Target, a plasmid mobilization protein from unclassified bacteria: MKAENDKKDKNTSVSMTAEDFAVIKQNAQERGLKISPYLVECGVHRQDSMNPEKRAKLQNLVNRACMIVEESSPEMVDEIRKEAAEIWS

Starting binder, a 92-residue minibinder: SKKREEIERFMRRIPDPFQDALADVIEEFASENPEEFFENSPLGRIIKRLARRVFSVLARKAGDEEAFNFFFSSDNFPFNFSLYLRRRRRRQ

Structure prediction before any mutation:
Amino acid sequence: MKAENDKKDKNTSVSMTAEDFAVIKQNAQERGLKISPYLVECGVHRQDSMNPEKRAKLQNLVNRACMIVEESSPEMVDEIRKEAAEIWS
Amino acid sequence: SKKREEIERFMRRIPDPFQDALADVIEEFASENPEEFFENSPLGRIIKRLARRVFSVLARKAGDEEAFNFFFSSDNFPFNFSLYLRRRRRRQ
Repeated sequence: MKAENDKKDKNTSVSMTAEDFAVIKQNAQERGLKISPYLVECGVHRQDSMNPEKRAKLQNLVNRACMIVEESSPEMVDEIRKEAAEIWS
Repeated sequence: SKKREEIERFMRRIPDPFQDALADVIEEFASENPEEFFENSPLGRIIKRLARRVFSVLARKAGDEEAFNFFFSSDNFPFNFSLYLRRRRRRQ
């Protein structure tokens, strides 16, 4: 079976400010890439690595939010915890 | 101005541990582009909603609806708040 997924046969146009273009061009050059392949790589491999330190920062924020709203709205605490659980999914 | 004073008064009512926690998250996840993070990322939308809930509670307790409206307008909140937290951290 041929690797149809490896063909570069889709085109799209993007518009950006001159400032954004210069930054993107510099970032691409630092990796030895032209702008188009750089943008494709960034879009395809846009994965946050959620290490323990990042998780702790998010959980601390959720805990501090719950502490503030608890006195006024126990129901809102449940809502916050439920929404925060989506972060880990 | 009077609006500026009300905003600063409201910000002082936000508990420091919550401000620090939010600044940590913004620096970790949104430092390059806070507007993009809060408007277009799933995590940013969750954090924005969480912050709205907290500030809504605090604004009701303090009667500071004008400052709340300023900070939670969809066009300004992510940018204004991240700038404030960055300046606060530089002073500490």

The site is a mostly helical surface where the target's L58, L61, A65, I68, I80 and I87 lie among charged residues such as K54, K57, E71 and E83. The binder meets it with helices 2 and 4. All structures and binding changes here are computed, and none is confirmed by measurement. Every swap is in the binder, and each mutant is compared with the parent, the best design so far.

Q: Are E to K at position 28, P to S at position 17 and V to A at position 57 together enhancing, neutral or detrimental?

A: Detrimental to predicted affinity. K28 trades salt bridges with the target's K54 and K57 for one with E53. S17 still touches the target's R64, but the smaller A57 loses M76. Either loss could matter.

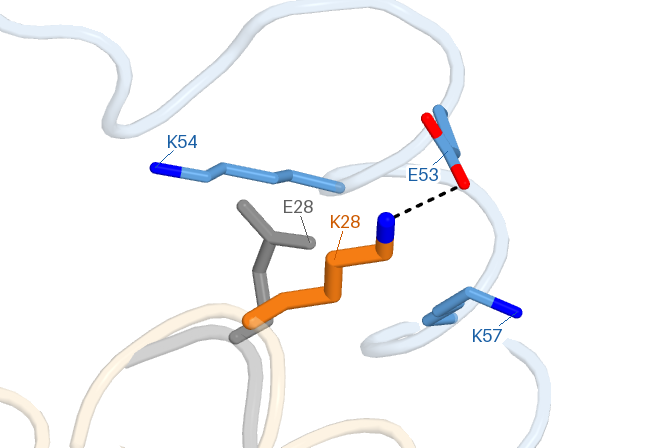
E to K at position 28 near the target's E53, K54 and K57, with the old side chain gray, the new one orange and target residues blue. Each close-up shows one of several predicted models, with close polar atoms joined by dashes; the text follows the consensus of the predictions, so the two can differ.

Q: Does L to I at position 50 help or hurt?

A: It helps predicted binding, and this mutant becomes the parent. L50 touches the target's L61, V62, A65 and I80, whereas I50, which branches nearer the backbone, keeps only I80. The contacts do not explain the gain.

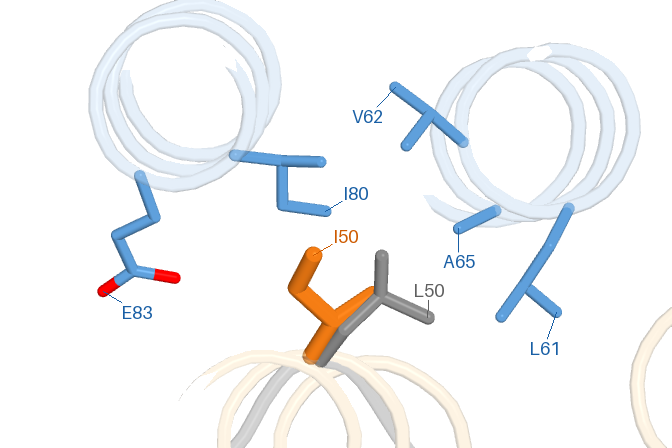
L to I at position 50 near the target's L61, V62, A65 and I80.

Q: I'm curious: does K to R at position 61 leave the target bound more firmly?

A: No, about as firmly in the prediction, so the parent stays. Arginine keeps the salt bridge to the target's E71 and adds hydrogen bonds to S72 and the I68 backbone, without evident benefit.

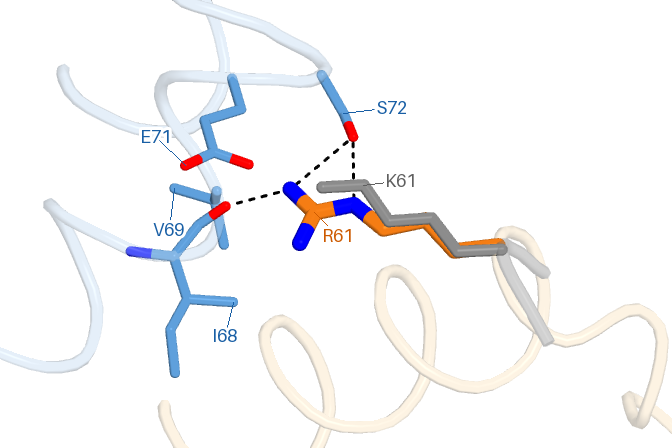
K to R at position 61 near the target's I68, E71 and S72.

Q: Are R to V at position 4, I to V at position 47 and L to V at position 58 predicted to strengthen or weaken binding?

A: Neither; predicted binding stays about the same. Position 4 has no lasting target contact, V47 still meets the target's L61, and V58 only grazes I68, where leucine rested. This trimming seems tolerated, but is not kept.

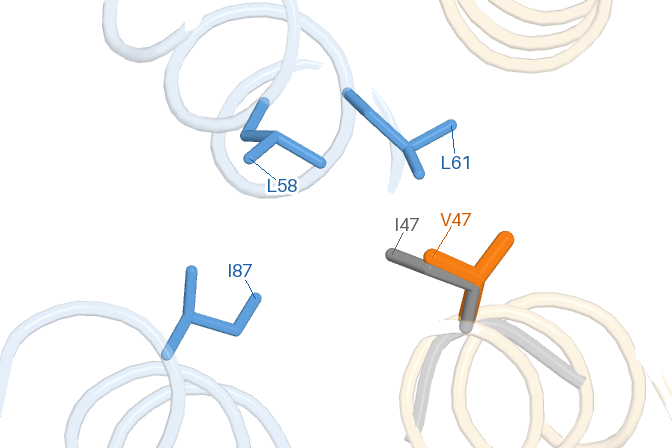
I to V at position 47 near the target's L58, L61 and I87.

Q: Suppose we introduce F to E at position 29, R to G at position 49 and V to I at position 57. What happens to binding?

A: It would probably weaken greatly. E29 gives up hydrophobic contact with the target's L58 and pairs with K54, which the binder's E28 loses. G49 drops the salt bridge to the target's E83 and may loosen helix 4. I57 adds contact with the target's S72, but the individual effects cannot be separated.

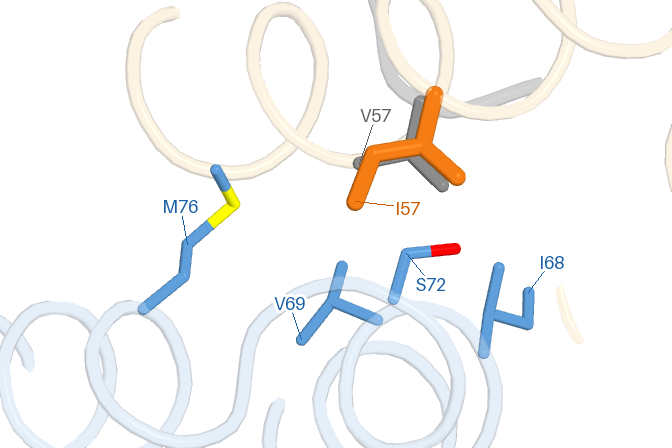
V to I at position 57 near the target's V69, S72 and M76.

Q: Is L to V at position 43 enhancing, neutral or detrimental?

A: Neutral for predicted affinity, and not kept. Valine still reaches the target's L58 and I87, and the binder's I47 now touches that leucine too. A smaller hydrophobic residue apparently suffices.

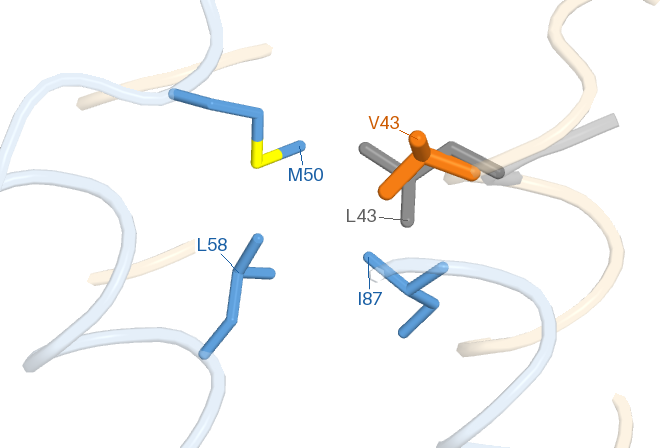
L to V at position 43 near the target's L58 and I87.

Q: Do P to R at position 42, L to V at position 58 and K to R at position 61 help or hurt?

A: They help predicted binding, and all three enter the parent. Where proline had no stable contact, R42 hydrogen-bonds to the target's S89 and E86 backbone. R61 again engages the target's E71, S72 and I68, while V58 skims I68. The swaps at 58 and 61 appeared in neutral mutants, which makes R42 interesting, but it is never tested alone.

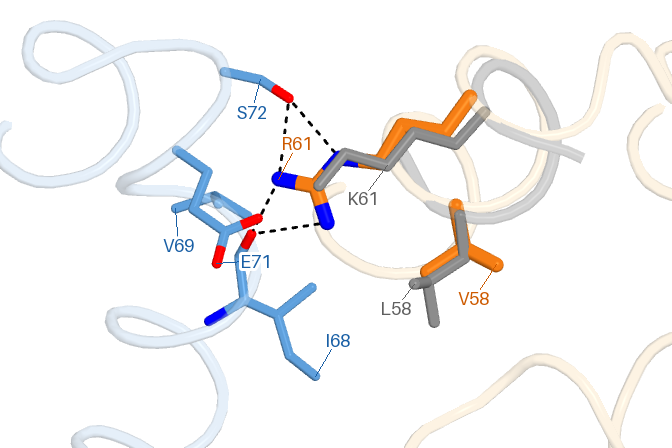
K to R at position 61 and L to V at position 58 near the target's I68, E71 and S72.

Q: Does F to N at position 71 leave the target held more firmly?

A: No, the modelled hold is much the same, and the parent stays. Neither side chain at this helix 5 position keeps contact with the target.

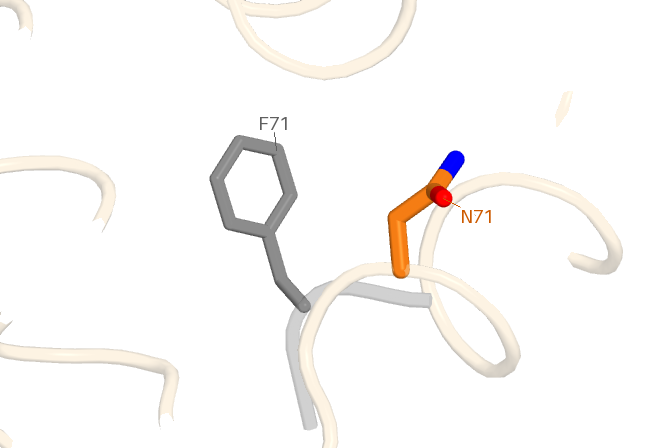
F to N at position 71, with the old binder laid onto the new pose and no target residue close enough to draw.

Q: Are L to H at position 22, R to H at position 49 and R to I at position 61 predicted to strengthen or weaken binding?

A: Predicted to weaken it greatly. The mutant cannot be placed reliably, so its contacts are unknown. In the parent, L22 rests on the target's L61, and the arginines pair with E86 and E71. Losing both hydrophobic and charged partners may be too much.

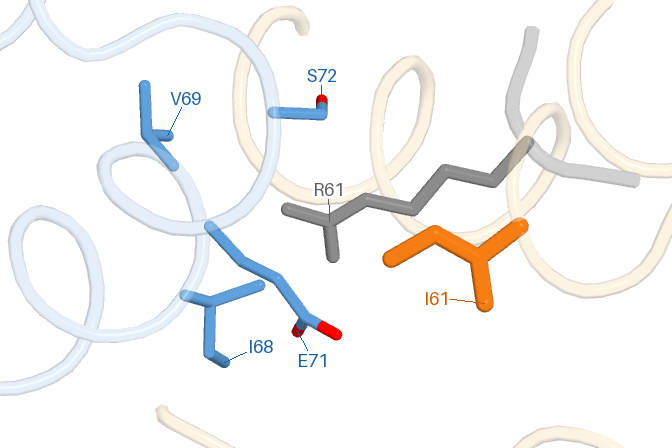
R to I at position 61 near the target's I68, E71 and S72.

Q: Suppose we make P to E at position 17, A to L at position 21 and F to T at position 29. How does binding respond?

A: It would probably weaken. E17 gains a salt bridge to the target's R64, which L21 also reaches. But T29 loses the target's M50 and L58, and the binder's E28 loses its bridge to K54. The missing aromatic ring may outweigh the additions.

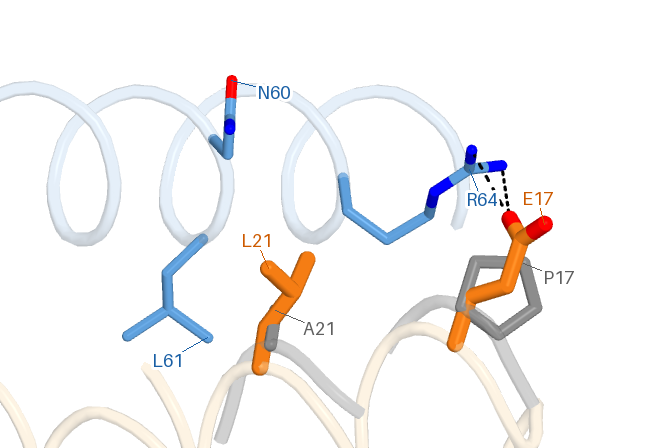
A to L at position 21 and P to E at position 17 near the target's N60, L61 and R64.

Q: How would you classify R to L at position 42, R to Q at position 49 and R to L at position 61: enhancing, neutral or detrimental?

A: Detrimental, by prediction. The arginines' hydrogen bonds and their salt bridges to the target's E71 and E86 vanish, leaving only glancing contacts. Uncharged side chains seem a poorer match for this acidic stretch.

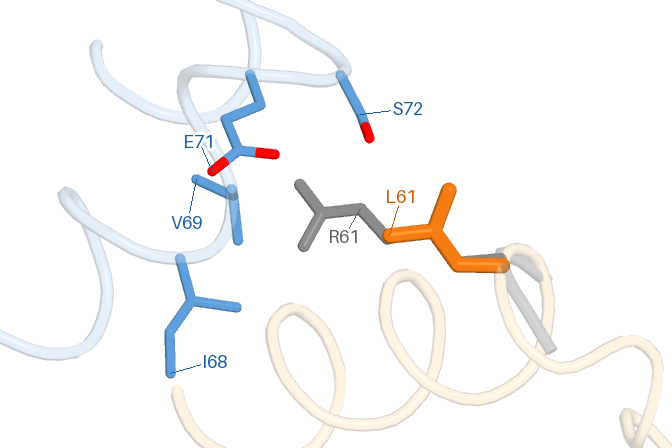
R to L at position 61 near the target's I68, E71 and S72.

Q: Do D to E at position 24, F to Y at position 29 and R to P at position 53 help or hurt?

A: They hurt predicted binding. P53 loses salt bridges to the target's E79 and E83, and proline may distort helix 4. Y29 keeps the target's L58 and hydrogen-bonds to the K54 backbone but loses M50, while E24 only brushes K57.

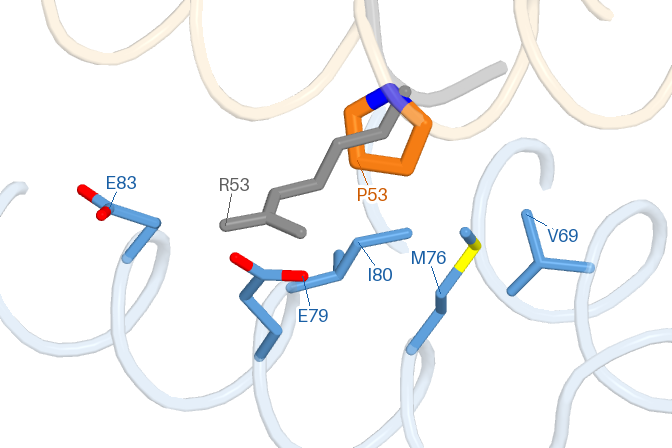
R to P at position 53 near the target's M76, E79, I80 and E83.

Q: I wonder, do P to L at position 17, I to K at position 47 and R to L at position 61 leave the target bound more firmly?

A: No, far less firmly in the prediction, and no trustworthy arrangement emerges. K47 may push a charge against the target's hydrophobic L61, and leucine at binder position 61 cannot bridge to E71. Neither explanation is tested separately.

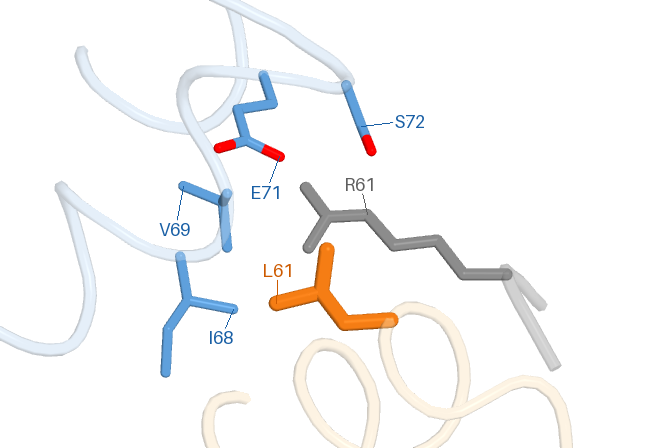
R to L at position 61 near the target's I68, E71 and S72, with the mutant laid onto the earlier design's pose.

Q: Are E to R at position 28, I to M at position 46 and R to Q at position 61 predicted to strengthen or weaken binding?

A: Predicted to weaken it sharply. R28 pairs with the target's E53 but loses the bridges to K54 and K57, and may repel K54. Q61 loses the target's E71, while M46 keeps I87 and shifts from E86 to E83. Poorer charge matching is a plausible cause.

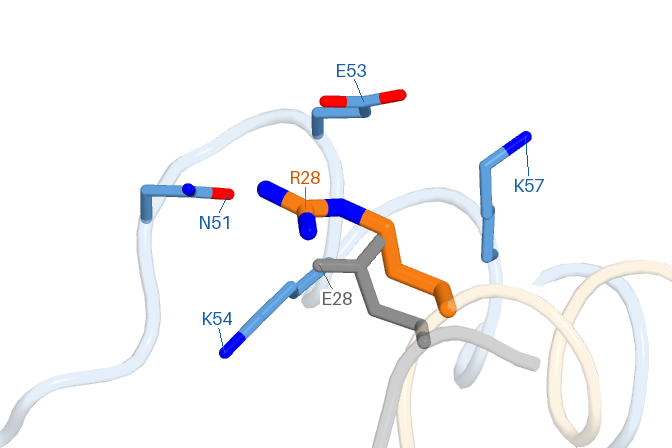
E to R at position 28 near the target's E53, K54 and K57.

Q: Suppose V to G at position 54 is introduced. What happens to binding?

A: It would probably weaken. Valine sits against the target's A65 and I68, whereas glycine hardly reaches I68 and V69. It likely leaves a gap and makes the helix more flexible.

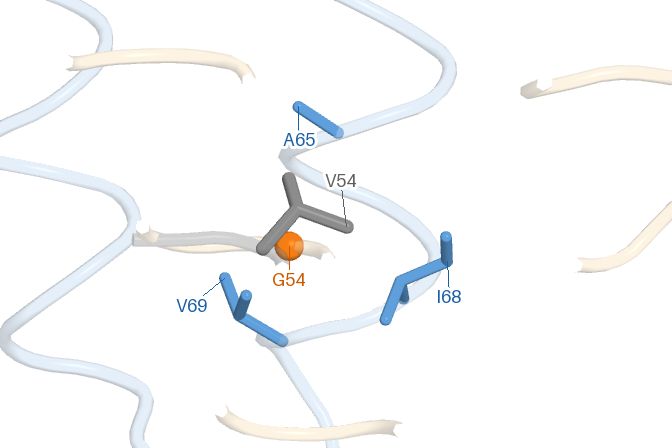
V to G at position 54 near the target's A65, I68 and V69.

Q: Are L to F at position 22, I to V at position 46 and V to A at position 57 enhancing, neutral or detrimental?

A: Detrimental in the prediction. F22 and V46 keep their predecessors' partners, but A57 again loses the target's M76. The binder's R53 loses that methionine too, and its R61 loses the hydrogen bonds to I68 and S72. This end of helix 4 may be seated less well.

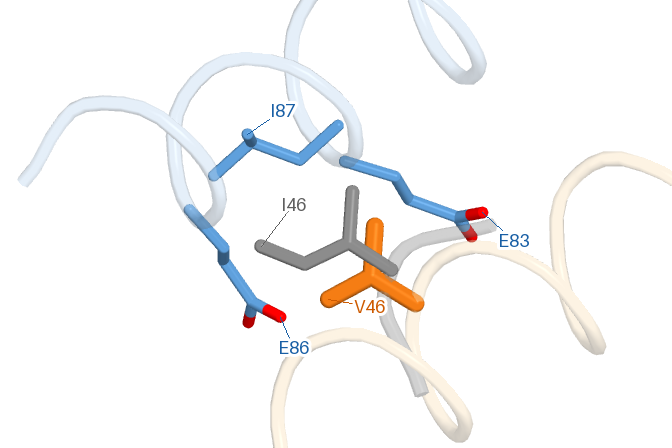
I to V at position 46 near the target's E83, E86 and I87, with the old binder laid onto the new pose.

The best design overall carries P to R at position 42, L to I at position 50, L to V at position 58 and K to R at position 61. It is predicted to bind better than the start, with a confidently modelled interface.

Its sequence: SKKREEIERFMRRIPDPFQDALADVIEEFASENPEEFFENSRLGRIIKRIARRVFSVVARRAGDEEAFNFFFSSDNFPFNFSLYLRRRRRRQ

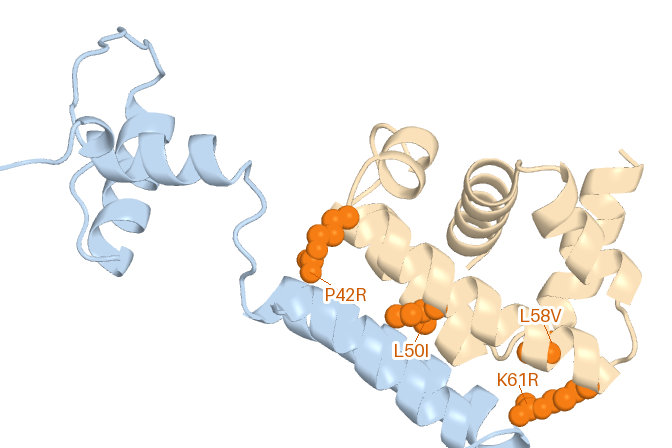
The final complex, with the target pale blue, the binder pale orange and side chains that differ from the start as orange spheres.

For this target, the predictions favor a hydrophobic center. The binder's F18, L22, V25 and I47 surround the target's L61, F29 covers M50 and L58, and V54 and V57 meet A65, I68, V69 and M76. Isoleucine is preferred to leucine at position 50, while valine seems enough at 43, 47 and 58.

Around that center, they favor complementary charge: an acid at binder position 28 for the target's K54 and K57, and arginines at 42, 49, 53 and 61 along the acidic stretch from E71 to E86, with lysine comparable at 61. They disfavor glycine at 54. On the less certain evidence of combined swaps, they also disfavor positive charge at 28, polar residues at 22, 29 or 47, proline at 53, alanine at 57 and uncharged replacements for those arginines.